# Nanobody design against a Hymenobacter BLUF domain-containing protein

Target, a BLUF domain-containing protein from Hymenobacter: MHHLIYLSQATRPLSAKALTCLLDQARLANERQHLTGALVYGDRRFIQLLEGEPAVLEQAYARIIRDPRHQHLSRVADYPITTRQFADWPLAFQALSPAQFTHLAGYLAPTKSKQHFPGYGSVASLFVEAMRALVQPPTGFTT

Starting nanobody, numbered sequentially rather than by an antibody scheme: QVQLQESGGGLVQPGGSLRLSCAASGTISRGLLSGWYRQAPGKERELVASILGSGAARYAESVEGRFTISRDNVKNTLYLQMNSLKPEDTAMYYCRDEISDSWGQGTQVTVSS

Backbone model:
């Protein structure tokens, strides 16, 4: 089982309705394929993390690349995991402010981190912790 | 609803130290993700340090090794210990609760001889 993380840019600003439609479609596809994960959207950019079997993730990524709602995809991480971090969600979601998005994306920056060591997951585990802190499961609650 | 108030800024000589505090008047977002930012005159606000619920911290390259972010869950307070201060650290410093997207009003730090 792997984590797959990618960034992309929305081709157009998404209306709330268009975004809801995208999420509904993605959640149904993920349920059918036993994929779980999270998506954030802010400043016309996406970060997505998917969890599942490597072969299934590659099939999903091939479809995601072709989706005209985004462009300039960057696959920034692909690594093995033992335990799902978003097991209860076909796709958790949060809209982020520009500052929140930049903060989260900073955990993926290839700077003076220890990404060159075995245990590549230590940098990714900080990103996953930050992402889990920011996303919420799909709900109908008024906050 | 979270209200944040920074304190501990001031005028200090190069090489000096300051400790900033950020008091929350509500429940800070369970302590899961918080940060310190700064804004120098004419520049964009930048992340200086952040801390996760696990206690793991991340720092901007310009402050790594000199600044330490910490959190006191009993007092509901976020800290920034700033050592070996440089004139380049002169800025308004803001704390932020990332989950609620809340900002404090800021505290001025001035490093000058």
């Amino acid at each position: 089982m792997h984590h797959l993380i990618y960034l992309s840019q929305a081709t157009r600003p998404l209306s709330a309705k268009a975004l809801t439609c995208l999420l509904d479609q993605a959640r149904l596809a993920n349920e059918r394929q036993h994929l779980t994960g999270a998506l954030v959207y802010g400043d016309r950019r996406f970060i997505q993390l998917l969890e599942g079997e490597p072969a299934v993730l590659e099939q999903a990524y091939a479809r995601i690349i072709r989706d005209p709602r985004h462009q300039h995809l960057s696959r920034v991480a692909d690594y093995p995991i033992t335990t799902r971090q978003f097991a209860d969600w076909p796709l958790a979601f949060q809209a982020l402010s520009p500052a929140q998005f930049t903060h989260l994306a900073g955990y993926l920056a290839p700077t003076k981190s220890k990404q060159h060591f075995p245990g590549y997951g230590s940098v990714a585990s900080l990103f996953v912790e930050a992402m889990r802190a920011l996303v919420q499961p799909p709900t109908g609650f008024t906050t | 609803q979270v209200q944040l108030q920074e304190s501990g800024g001031g005028l200090v000589q190069p090489g000096g130290s300051l400790r900033l505090s950020c008091a929350a008047s509500g429940t800070i977002s369970r302590g899961l993700l918080s940060g310190w930012y700064r804004q120098a005159p004419g520049k964009e606000r930048e992340l200086v340090a952040s801390i996760l619920g696990s206690g793991a911290a991340r720092y901007a390259e310009s402050v790594e090794g000199r600044f330490t972010i910490s959190r006191d869950n009993v007092k509901n307070t976020l800290y920034l210990q700033m050592n070996s201060l440089k004139p380049e650290d002169t800025a308004m410093y803001y704390c932020r609760d990332e989950i609620s997207d809340s900002w404090g009003q800021g505290t001025q730090v001035t490093v000058s001889s």

All structures and binding effects here are computed, not measured.

## CDR2 and CDR1 along the target helices

Round 1 tries Leu52His + Ser54Ala + Arg58Lys on the nanobody and ranks far lower than the starting template. In that template, binder Leu52 rests against target Tyr107, Leu126, Glu129 and Ala130. Binder Ser54 hydrogen-bonds to target Glu129, and binder Arg58 to the target backbone at His103 and Gly106. The variant cannot be placed reliably. A polar histidine may suit the leucine's largely hydrophobic site poorly, and alanine has no hydroxyl, but the effects cannot be separated.

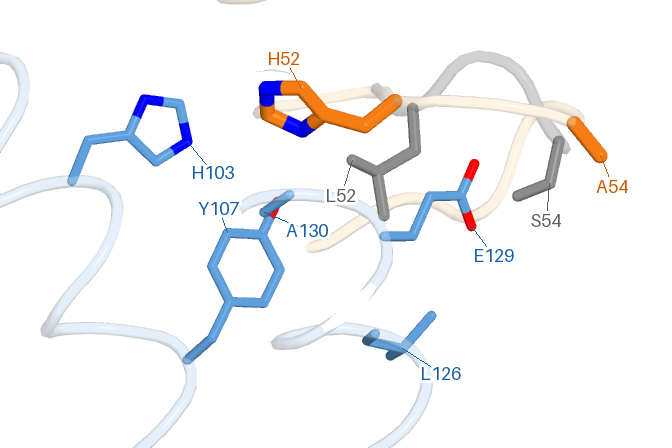
Leu52His and Ser54Ala laid onto the template's pose, with old side chains gray, new ones orange and target residues, including Tyr107 and Glu129, blue. The close-ups each come from a single predicted structure, whose polar contacts are dashed; the text follows the consensus of the predictions, so the two can differ.

Round 2, Leu32Val, gives a large predicted loss. Binder Leu32 only grazes target Ala133, yet the valine variant has no dependable binding mode. So slight a contact does not explain this; perhaps the beta-branched valine reshapes CDR1.

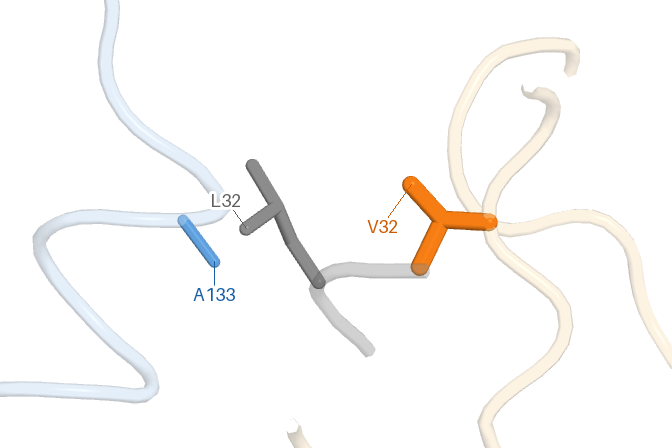
Leu32Val overlaid on the template's pose, beside target Ala133.

In round 3, Ile28Thr + Ala57Thr ranks higher and becomes the template. Binder position 28 has no lasting target contact before or after, while the new Thr57 brushes target Gln115 and Phe117. That may help, but neither replacement can be credited alone.

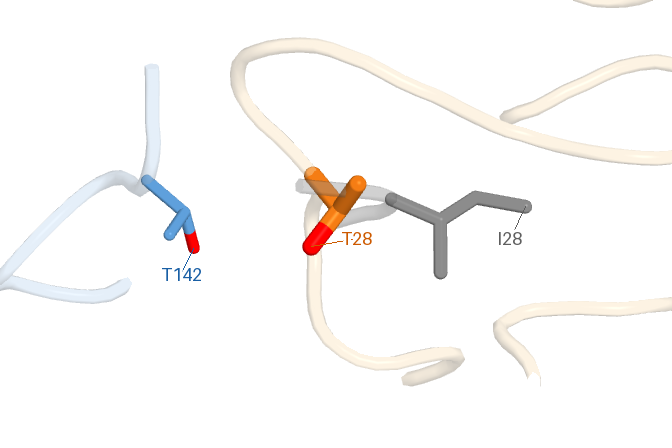
Ile28Thr near target Thr142, with the old binder laid onto the new pose.

Round 4, Gly53Asn + Tyr59Asp, leaves predicted binding essentially unchanged and is not kept. The backbone hydrogen bond from binder position 53 to target Glu129 fades to a light touch. Binder position 59 trades a backbone hydrogen bond with target Ser113 for one with Lys114. Either these differences matter little or they offset each other.

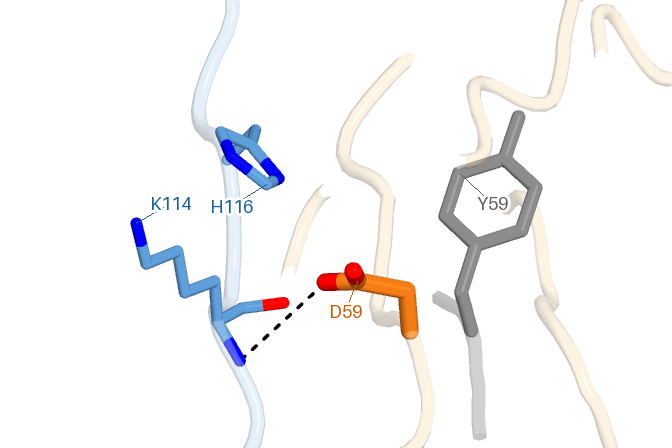
Tyr59Asp with target Lys114 and His116.

Arg30Thr + Gly53Leu, in round 5, is computed to be strongly unfavorable. Binder Arg30 has no persistent target partner, whereas Gly53 bonds to target Glu129, and the variant's placement is uncertain. Leucine might crowd this turn, although round 4 shows that glycine is not strictly required. An indirect effect of losing Arg30 is also possible.

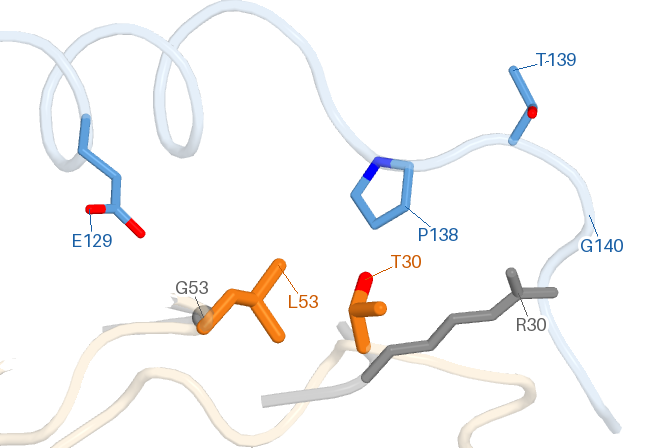
Gly53Leu and Arg30Thr on the template's pose, with target Glu129, Pro138, Thr139 and Gly140.

## Around target His103 and Leu134

Round 6 introduces Thr27Ser + Ser50Ile, and predicted binding is greatly reduced. In the template, Thr27 lies against target Phe141 and Ser50 hydrogen-bonds to target Tyr107. No trustworthy complex emerges for the variant. Isoleucine adds bulk and cannot make serine's side-chain hydrogen bond, a plausible cost, though the methyl group lost at position 27 could also matter.

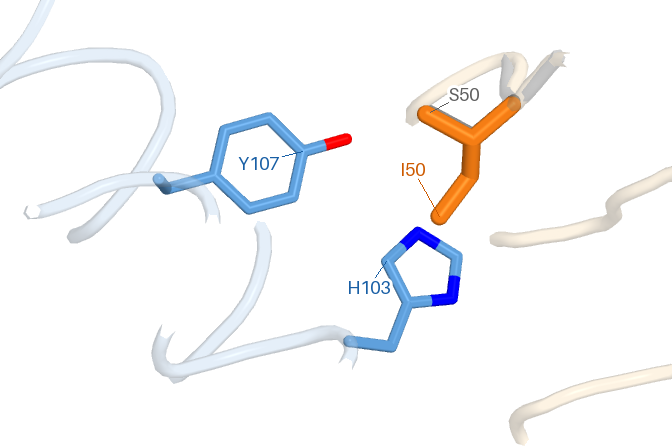
Ser50Ile overlaid on the template's pose, with target His103 and Tyr107.

With Glu98Gln + Ile99Val, round 7 ranks far lower. Binder Glu98 hydrogen-bonds to target His103 and, through its backbone, to Gln100, while binder Ile99 covers target Ala133 and Leu134. The variant's contacts are too uncertain to read. Both replacements look conservative, but together they remove a charge and some hydrophobic surface that CDR3 may need.

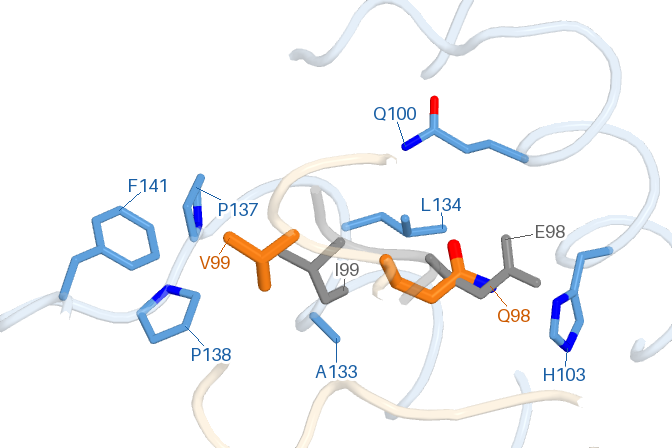
Glu98Gln and Ile99Val on the template's pose, with target residues including Gln100, His103, Ala133 and Leu134.

Round 8, Leu33Phe, yields a predicted gain and is carried forward. Binder Leu33 touches target His103 and Leu134; phenylalanine keeps these partners and also reaches target Tyr107 and Ala130. The broader ring probably fills the space between the two helical stretches better. This single replacement is favored even though binder Ile99 loses its contact with target Leu134.

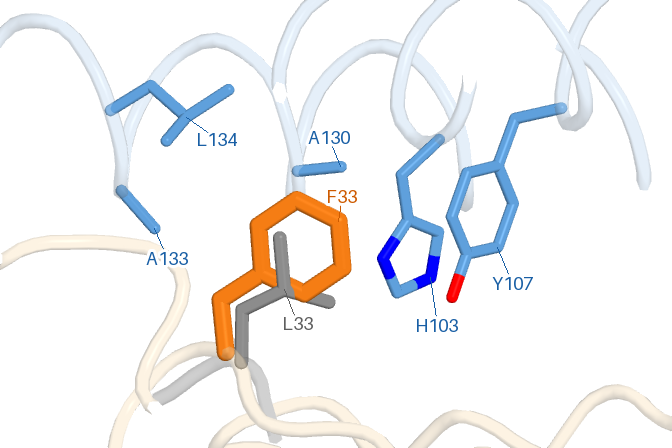
Leu33Phe among target His103, Tyr107, Ala130, Ala133 and Leu134.

## CDR2 and the base of CDR3

In round 9, Ala56Gly + Arg96Ser ranks about level with the template and is set aside. Binder position 56 skims target Leu126 either way. Binder Arg96 hydrogen-bonds to target Ser97 and leans on Ala99, while serine keeps no steady contact. The arginine's interactions seem dispensable, unless the glycine compensates.

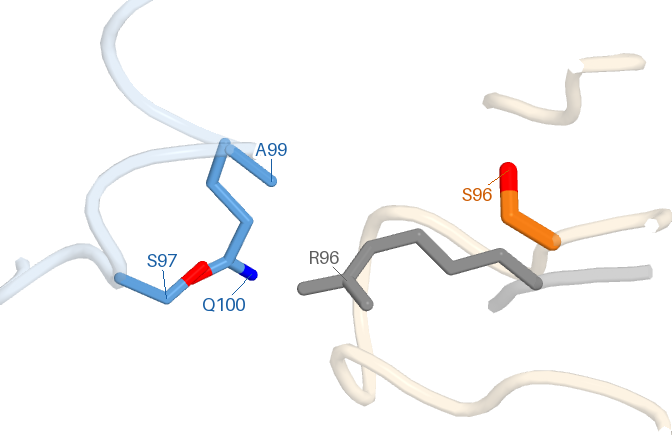
Arg96Ser with target Ser97, Ala99 and Gln100.

Ser54Tyr, in round 10, brings a large predicted loss. Binder Ser54 holds target Glu129 through both backbone and hydroxyl, and the tyrosine variant cannot be positioned with confidence. Tyrosine has a hydroxyl too, but far out on a ring. The site probably favors a short donor that meets the carboxylate right beside the backbone, which would also fit round 1's alanine.

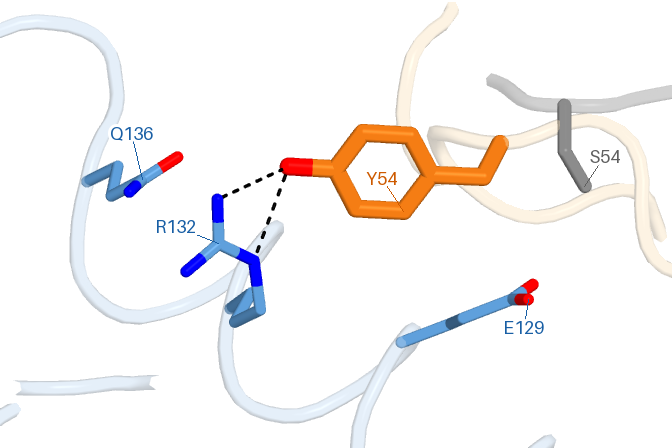
Ser54Tyr with target Glu129, Arg132 and Gln136.

Round 11 makes Gly31Phe + Arg58Met; predicted binding is improved, and both join the template. Binder position 31 has no stable target contact in either form. Binder Arg58 in the outgoing template lies against target Gly106 and Tyr107 without its original hydrogen bonds. Methionine keeps that packing, and binder Ala56 settles against target Leu126. An uncharged chain may suit this surface better, or Phe31 may help by restricting CDR1.

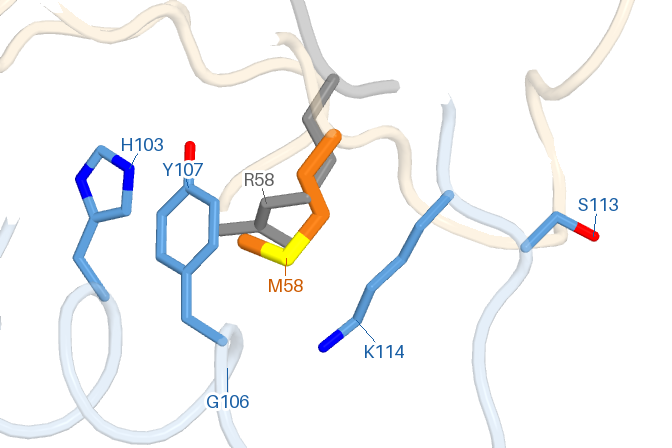
Arg58Met with target His103, Gly106, Tyr107, Ser113 and Lys114.

Round 12, Thr28Val + Ser50Gly, is computed to be highly unfavorable. Binder Ser50 hydrogen-bonds to target His103 and Tyr107, which glycine hardly reaches. Binder Tyr37 also loses its hydrogen bond to target His103, binder Arg96 leaves target Ala99, and binder position 28 gives up a faint contact with target Phe141. Disruption of the polar network around His103 is the likeliest cause, though it is not isolated.

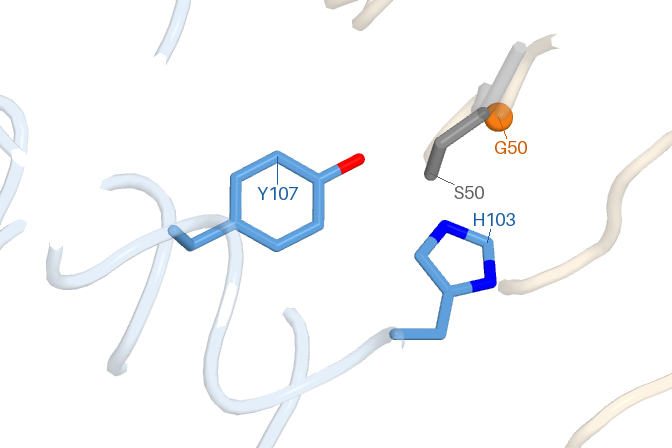
Ser50Gly with target His103 and Tyr107.

Gly26Val + Ala56Gly + Arg96Ser ranks higher in round 13 and becomes the template. Binder position 26 makes no regular target contact before or after. Binder Gly56 only skims target Tyr107 and Leu126, where alanine sat firmly against Leu126, and Ser96 again drops the contacts with target Ser97 and Ala99. These contacts do not explain the predicted gain. Since the latter two replacements are neutral together in round 9, Val26 or the changed template may make the difference.

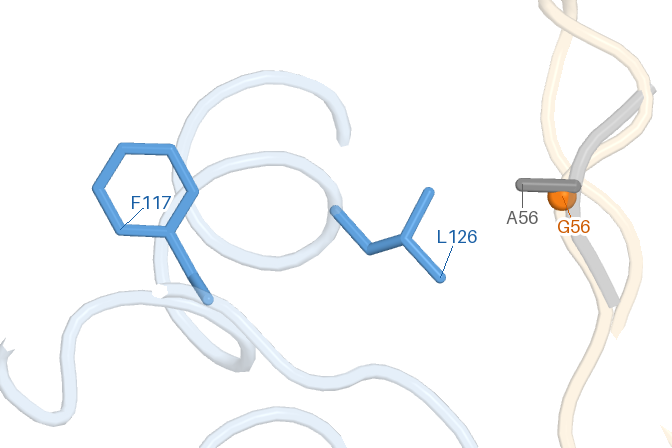
Ala56Gly with target Phe117 and Leu126.

## Binder positions facing target His103 and Tyr107

Round 14 combines Phe33Trp + Ser50Ala + Gly53Ser, and predicted binding is sharply reduced. In the template, Phe33 nestles among target His103, Tyr107, Ala130, Ala133 and Leu134. Binder Ser50 bonds to target His103 and Tyr107, and binder Gly53 to target Glu129. The variant has no reliable modelled arrangement. Tryptophan may overfill the site, but the missing hydroxyl at 50 or an altered turn at 53 could also be responsible.

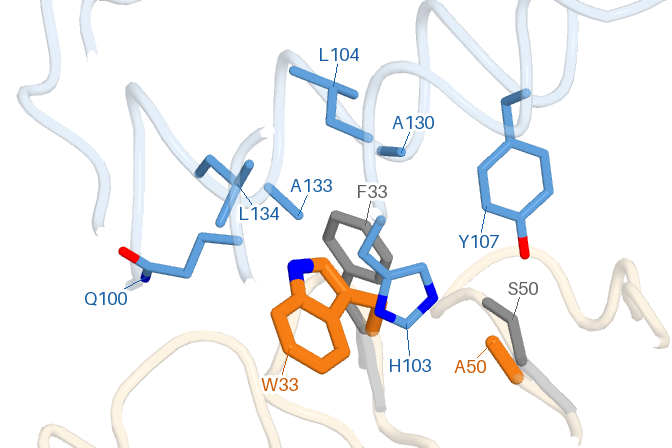
Phe33Trp and Ser50Ala on the template's pose, with target residues including His103, Tyr107 and Leu134.

In round 15, Ser50Asn + Glu98Gln ranks far lower. Binder Asn50 still hydrogen-bonds to target His103 and Tyr107, though it no longer sits snugly against Tyr107. Binder Gln98 keeps the bonds to target Gln100 and His103. Binder Tyr37 and Met58 even gain packing against target His103 and Ser113, respectively. The contacts therefore explain little. Serine's compactness may matter, or glutamate's charge beside the histidine, which round 7 also removes.

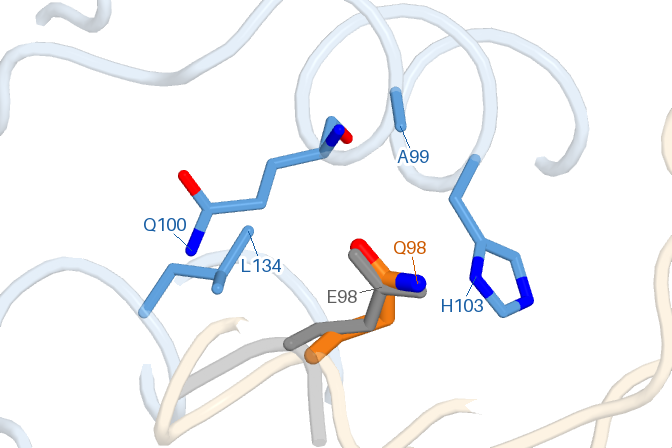
Glu98Gln with target Ala99, Gln100, His103 and Leu134.

Round 16, Ser34Gln + Ile51Gly, produces a large predicted loss. Binder Ser34 and Ile51 make only glancing contact with target His103 and Tyr107, respectively, and the variant cannot be placed convincingly. These positions usually face into a nanobody's core, so the replacements may disturb the support for neighboring Phe33, Ser50 and Leu52.

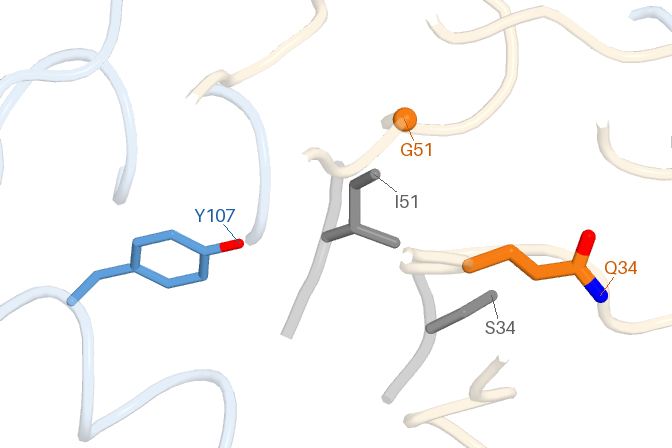
Ser34Gln and Ile51Gly overlaid on the template's pose, beside target Tyr107.

## The whole interface

The best design is the round 13 template, which ranks far higher than the start and has a confidently predicted interface. It carries Gly26Val + Ile28Thr + Gly31Phe + Leu33Phe + Ala56Gly + Ala57Thr + Arg58Met + Arg96Ser.

Final sequence: QVQLQESGGGLVQPGGSLRLSCAASVTTSRFLFSGWYRQAPGKERELVASILGSGGTMYAESVEGRFTISRDNVKNTLYLQMNSLKPEDTAMYYCSDEISDSWGQGTQVTVSS

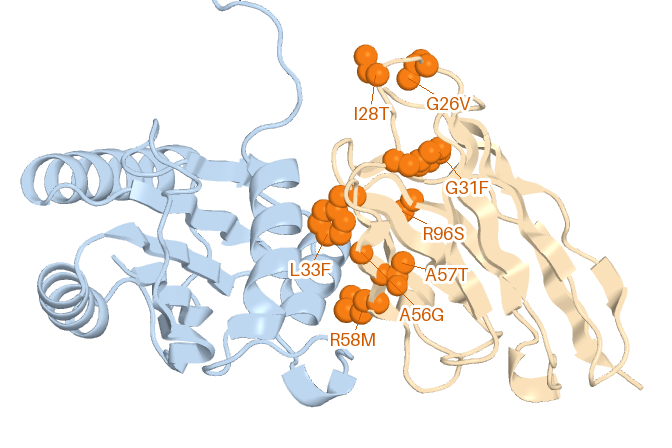
The final complex, with the target pale blue, the binder pale orange and side chains that differ from the start as orange spheres.

The predictions favor a binder that covers the target's helices with hydrophobic side chains. Phenylalanine at 33, spanning target His103, Tyr107, Ala130 and Leu134, is the only predicted gain traced to one replacement. Around it, the best design has Leu52 against target Tyr107 and Leu126, Met58 against target Gly106 and Tyr107, and Ile99 against target Ala133 and Pro137.

They also favor keeping closely fitted polar partners: a small serine at 50 for target His103 and Tyr107, a serine at 54 for target Glu129, and an acidic Glu98 for target His103. The evidence at 50 and 98 comes only from combined replacements. Binder Tyr37 and Asp101 add hydrogen bonds to target His103 and Ser97, and binder Glu61 forms a salt bridge with target Lys112, though none of these is varied.

The predictions argue against a bulky residue at 54 and valine at 32, and less directly against replacing Ser50, neutralizing Glu98 or disturbing Ser34 and Ile51. A binder residue that hardly meets the target is not necessarily free to change.